Our starting design is a 112-residue nanobody that sits against a patch of strands and loops on the Tol-pal system-associated acyl-CoA thioesterase from Pseudomonadota. All structures and binding effects here are model predictions, and experiments could show something different.

The target: MSGAEARSQAFAIELRVYYEDTDAAGVVYYANYLRFMERARNEWLRARVGGPHELASKAHVLFAVRSVDVRFQAPARLDDVLRVTADPISIRGASLAFRQGCWRGTECVCAGEVGVVCVDARTFAPRRLPRELMQVLAEASAP

The starting nanobody: EVQLVESGGGLVQAGGSLRLSCVASGIGANVDDMAWYRQPPGNERDWVATILTIQTFYADSVKGRFTVSRDNAKNTLYLQMNSLEPEDTATYYCWDIHDEIWGQGTLVTVSS

A model of the two together, with the target as the first chain:
């Protein structure tokens, strides 16, 4: 397997950097990488259990960020196209952790881990993750 | 295995204050993502508060009166309870969100 094929197997979205994403120097403002990662996580969830509105209104859950541990390794600039990955690495109880990265071609711009907790959309009490999500890592590790 | 031990409960008059502690121990134990619950006599456990690494949430019935905090160096979670009312009488439990582990509970009795 080539590195490109291995990376293409990870869930990802593509997005283009626009002016709204950059600071006065024309580079992505660092906090916007977290917004890019959030979009990737939301699309990962949409593919499996539903988008944010559907989860809140029908399943009565939200995902709250509990932790962010990210390193910024290179600047991204206006018109760059970034591949933003979301790879679940821990799913237990009410918690879900992702390994995420932002890539320009083969270059890693930003990478790290983001932890989220499932909470009740009305009360914010912790809620157990939907069963579909609880099975994701078990399926990935099966022979 | 993570173990949780609550302490600091007792008898207090209405309007008083108490500070509960929950100590986490065992391999991998931490107090990063925790919740407090309470079980009034003869009733189900009710959610009180949640503390995550970067966010804290409170049940409406305790907002402004209760404060959750932690001391990571001591692996200890705290619940500061002020302006206590008789309806706050309950056994209070801490709960580990990730491992879904409960403590043994500590009884708080608020007399009128």
């Amino acid at each position: 397997m080539s590195g490109a094929e291995a990376r293409s197997q990870a869930f990802a979205i593509e997005l283009r950097v626009y002016y709204e994403d950059t600071d006065a120097a024309g580079v992505v403002y660092y906090a916007n990488y977290l917004r890019f990662m959030e979009r990737a996580r939301n699309e990962w969830l949409r593919a499996r259990v539903g988008g944010p509105h559907e989860l809140a209104s029908k399943a009565h859950v939200l995902f709250a960020v509990r932790s962010v541990d990210v390193r910024f390794q290179a600047p991204a600039r206006l018109d760059d196209v970034l591949r933003v990955t979301a790879d679940p690495i821990s799913i237990r109880g009410a918690s879900l952790a992702f390994r995420q990265g932002c890539w320009r071609g083969t270059e890693c711009v930003c990478a790290g881990e983001v932890g989220v907790v499932c909470v009740d959309a009305r009360t914010f009490a912790p809620r157990r993750l939907p069963r579909e999500l609880m099975q994701v890592l078990a399926e990935a590790s099966a022979p | 295995e993570v173990q949780l031990v609550e302490s600091g409960g007792g008898l207090v008059q209405a309007g008083g204050s108490l500070r509960l502690s929950c100590v986490a121990s065992g391999i991998g134990a931490n107090v990063d993502d925790m919740a407090w619950y309470r079980q009034p006599p003869g009733n189900e456990r009710d959610w009180v508060a949640t503390i995550l690494t970067i966010q804290t949430f409170y049940a409406d019935s305790v907002k402004g009166r209760f404060t959750v905090s932690r001391d990571n160096a001591k692996n200890t979670l705290y619940l500061q309870m002020n302006s206590l009312e008789p309806e706050d009488t309950a056994t209070y439990y801490c709960w580990d969100i990730h491992d879904e582990i409960w403590g043994q509970g500590t009884l708080v009795t608020v007399s009128s």

Residues are numbered sequentially along each chain, not by an antibody scheme. The binder's W47, T50, F57, W95 and I97 gather around the target loop running from T123 to P126, while its L52 rests on target R66 and V117. Binder D33, D99 and E100 form salt bridges with target R66, R92 and R128, respectively. We compare each candidate with the incumbent, the best design so far.

We begin with I97F, in CDR3, which ranks better. The isoleucine touches only target P126, whereas phenylalanine also reaches V117 and V119, so the larger ring probably covers this hydrophobic patch more fully. Nearby hydrogen bonds rearrange, and binder Y37 comes against P126. This design becomes the incumbent.

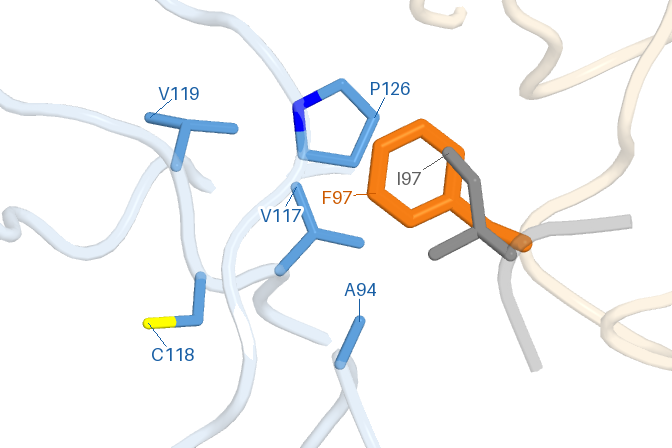
I97F is shown near target V117, V119 and P126, with the old side chain gray, the new one orange and the target blue. Dashes in these pictures mark polar contacts in a single prediction; some don't hold up in repeat predictions, and the text doesn't count them.

Next comes D33K/F97N, and computed binding goes down sharply. The model cannot place this candidate reliably, so we reason from the old contacts. In CDR1, a positive charge replaces the partner of target R66, and in CDR3 a small polar amide replaces the ring on the hydrophobic patch. Either could be responsible.

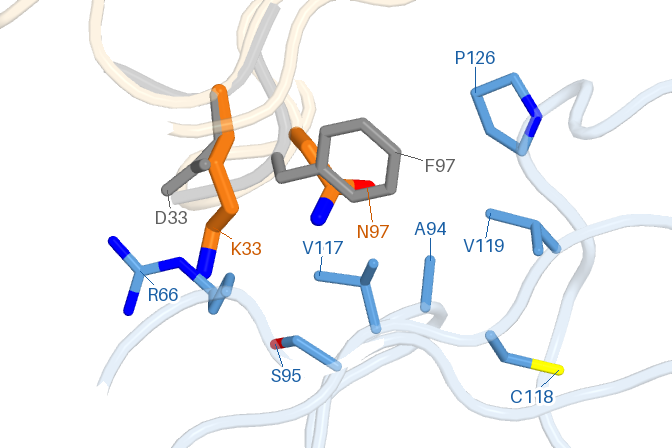
D33K/F97N is laid onto the earlier design's pose, beside target R66, V117, V119 and P126.

With D99G, in CDR3, the ranking is essentially unchanged. In this incumbent the aspartate only grazes target R92, and glycine makes no lasting contact, so there may be little to lose. Neighboring CDR3 hydrogen bonds shift, and we keep D99.

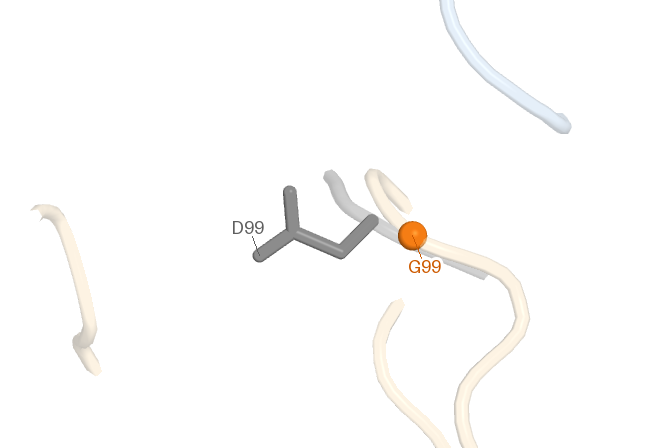
D99G is shown with the old binder laid onto the new pose and no target residue close enough to draw.

For L52F/F57I, both in CDR2, the predicted effect is negative. In the incumbent, L52 lies against target V117 and F57 against target F124, but the candidate's placement is uncertain. Crowding at 52 and loss of the ring at 57 are both plausible causes.

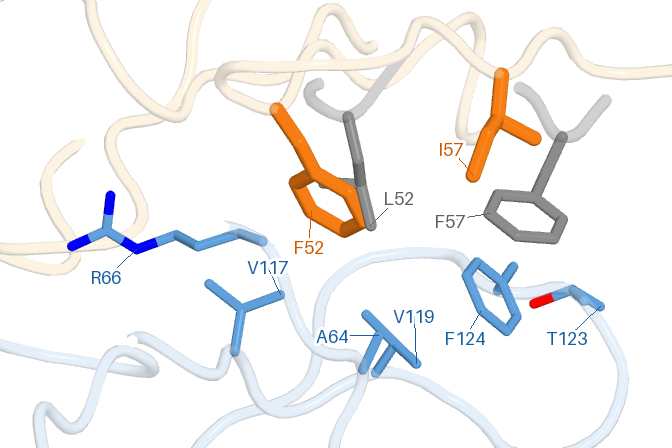
L52F/F57I is shown with target R66, V117 and F124.

H98D, in CDR3, leaves computed binding about where it is. The histidine's backbone hydrogen bond to target R92 gives way to a salt bridge between the aspartate and target R66. That looks like an even trade, and H98 stays.

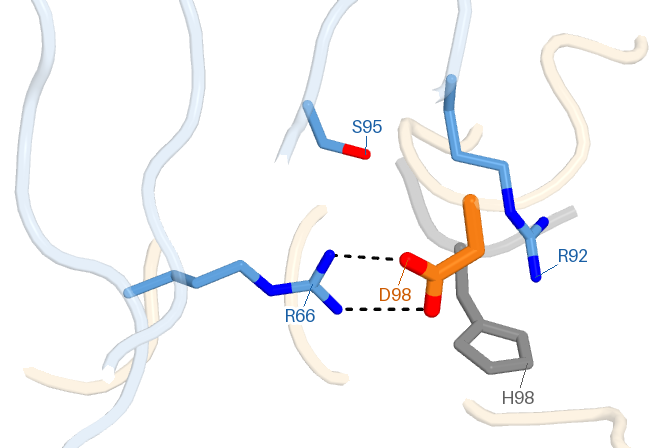
H98D appears among target R66, R92 and S95.

Further along CDR3, E100R ranks worse. Glutamate hydrogen-bonds to the target backbone at G93 and A94. Arginine still touches G93, but gives up those bonds and brings its positive charge close to target R128. Both changes probably count against it, despite a new salt bridge between binder D32 and target R66.

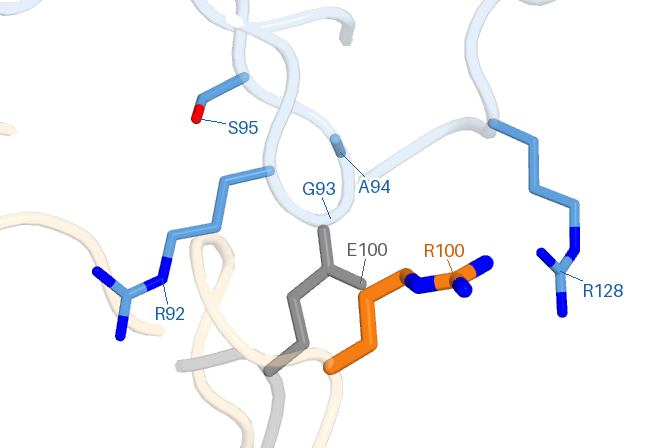
E100R is drawn beside target G93, A94 and R128.

Back in CDR2, F57W is computed to be favorable. Both rings lie against target F124, and the broader indole may cover it better. Elsewhere, binder D32 gains a salt bridge to target R66 while binder T53 loses a hydrogen bond to that residue's backbone, so the benefit need not be purely local. We carry W57 forward.

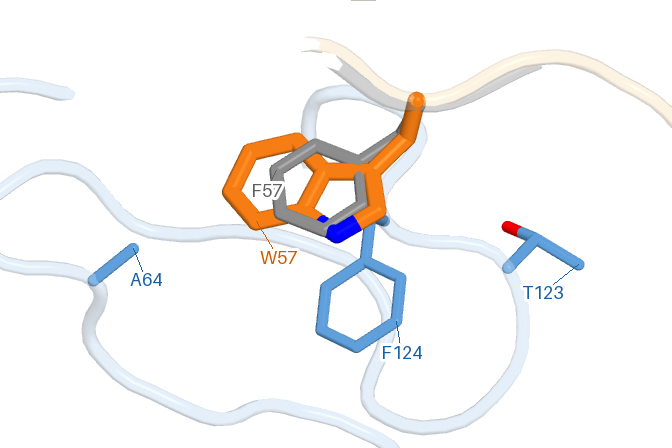
F57W is shown with target A64, T123 and F124.

The candidate L52V/T53R, also in CDR2, is expected to be a stronger binder. Valine keeps leucine's contact with target V117 and adds R66. Arginine lies against R66, which threonine scarcely reaches, although this brings like charges together. Added packing may outweigh the repulsion, but we cannot credit either substitution alone. Both join the incumbent.

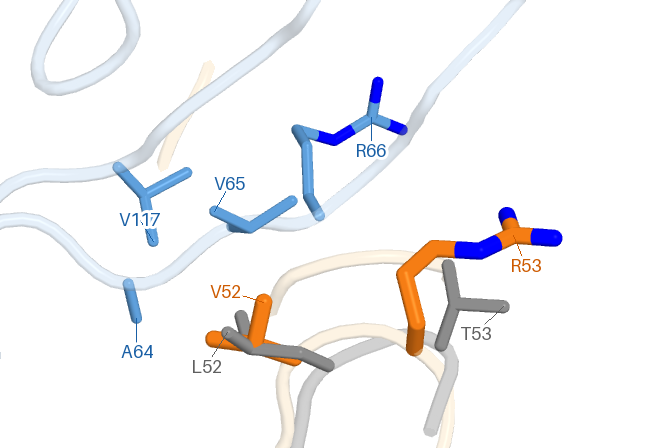
L52V/T53R appears next to target V65, R66 and V117.

Now take D32S/D99W, whose predicted effect is strongly negative. In the current incumbent, D32 in CDR1 pairs with target R66, and D99 in CDR3 has a salt bridge to target R92. Serine holds no steady contact and tryptophan only brushes R92, so the lost charge pairing is a likely cause.

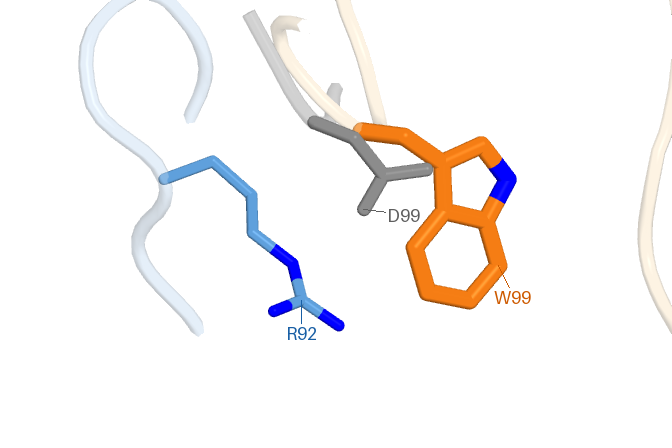
The D99W substitution of this pair is shown with target R92.

What about F97I, restoring the original residue? It ranks far worse. Isoleucine still touches target A94, V117 and P126, but misses V119 and loses the backbone hydrogen bond with A94. Binder Y37 also leaves P126. This supports the idea that the ring's reach helps seat CDR3.

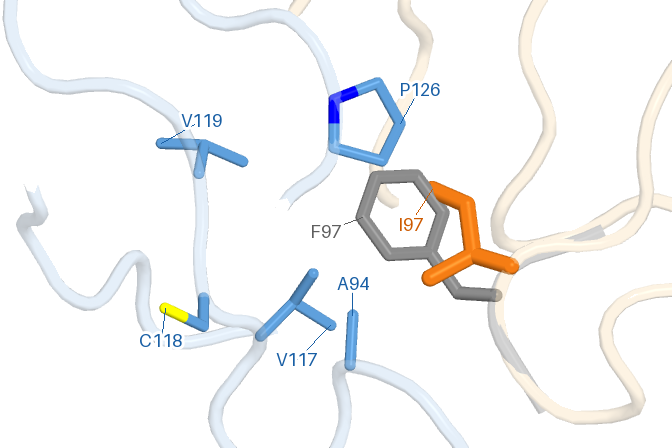
F97I is drawn with target A94, V117, V119 and P126.

With D99W alone, computed binding goes down. The salt bridge to target R92 disappears, along with backbone hydrogen bonds from binder F97 and H98 to target A94 and G93. The drop is smaller than with D32S/D99W, suggesting that D32 makes its own contribution.

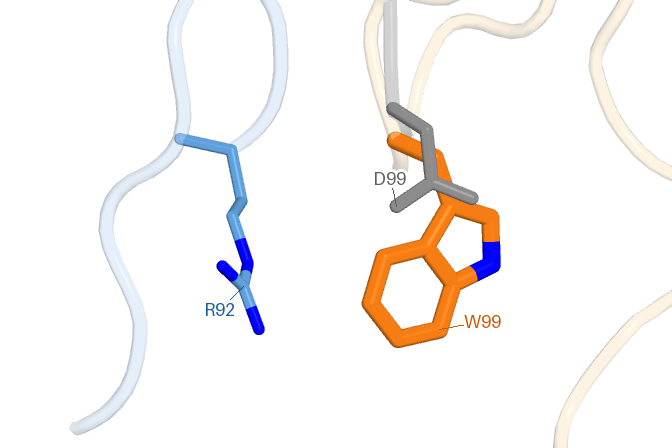
D99W is shown beside target R92.

The predicted effect of W57L, in CDR2, is strongly negative. Tryptophan rests against target F124, and with leucine the model finds no dependable placement. Together with F57W, this suggests that a broad aromatic face matters here.

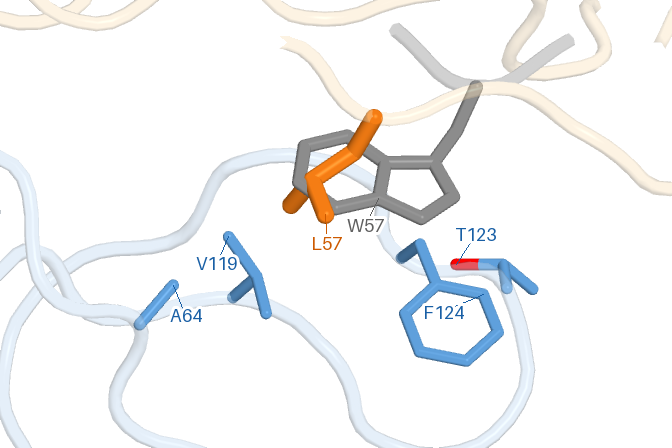
W57L is shown near target T123 and F124.

F97Y is computed to be unfavorable. Tyrosine gains a hydrogen bond to the backbone of target C118, yet loses phenylalanine's contact with V119 and its backbone bond with A94. Accommodating the hydroxyl may shift the ring and its loop, since binder H98 also loses contacts.

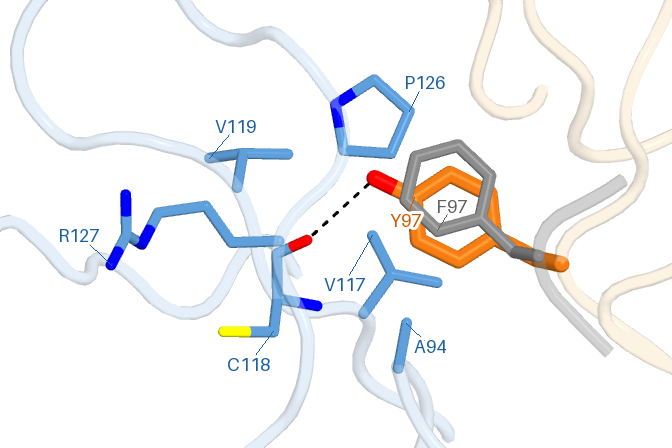
F97Y appears among target A94, V117, C118, V119 and P126.

T56I/D99W is expected to be a weaker binder than the incumbent. Position 56, in CDR2, has no steady hold on the target with either side chain, while tryptophan at 99 again gives up the salt bridge to target R92. The result resembles D99W alone, so T56I seems to matter little.

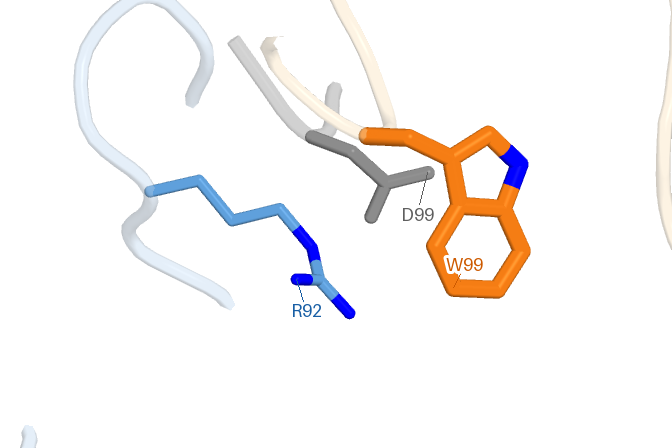
The D99W substitution of this pair is drawn beside target R92.

With D99R, computed binding falls steeply. Arginine replaces the acidic partner of target R92 and finds no stable contact, while binder F97 loses its hold on target V119 and its backbone bond with A94. Repulsion from R92 may be displacing CDR3. We keep the incumbent.

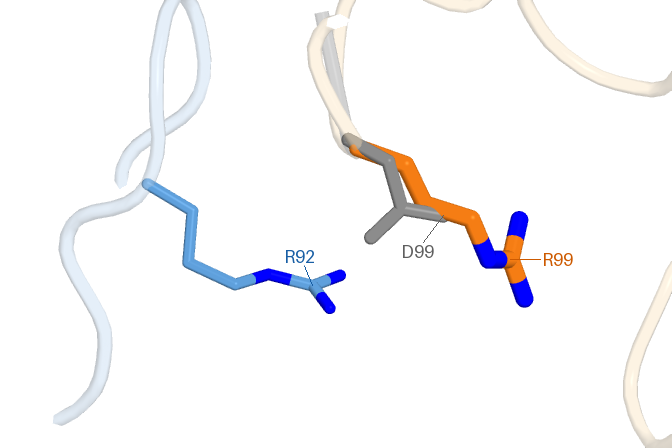
D99R is drawn next to target R92.

The best design overall is therefore L52V/T53R/F57W/I97F. It ranks far better than the start, and its predicted interface is moderately confident.

Its sequence: EVQLVESGGGLVQAGGSLRLSCVASGIGANVDDMAWYRQPPGNERDWVATIVRIQTWYADSVKGRFTVSRDNAKNTLYLQMNSLEPEDTATYYCWDFHDEIWGQGTLVTVSS

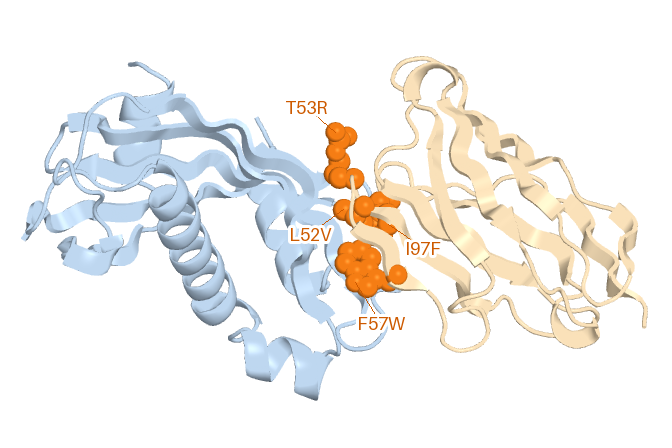
The whole final complex is shown with the target pale blue, the binder pale orange and the side chains that differ from the start as orange spheres.

So what does this target want from a binder? The predictions favor aromatic side chains on its hydrophobic surface. At binder position 97, phenylalanine spans target V117, V119 and P126 and outranks both isoleucine and tyrosine. At 57, tryptophan against target F124 outranks phenylalanine and leucine. Binder Y37, W47 and W95 complete the packing around that loop, and V52 with R53 is favored as a pair.

Around this core, the predictions favor acids facing the target's arginines: binder D32 and D33 at R66, and D99 at R92. Position 98 tolerates aspartate, and 99 tolerates glycine in a design where its salt bridge is absent. The predictions argue against tryptophan at 99, arginine at 99 or 100, and smaller side chains in place of the rings at 57 and 97.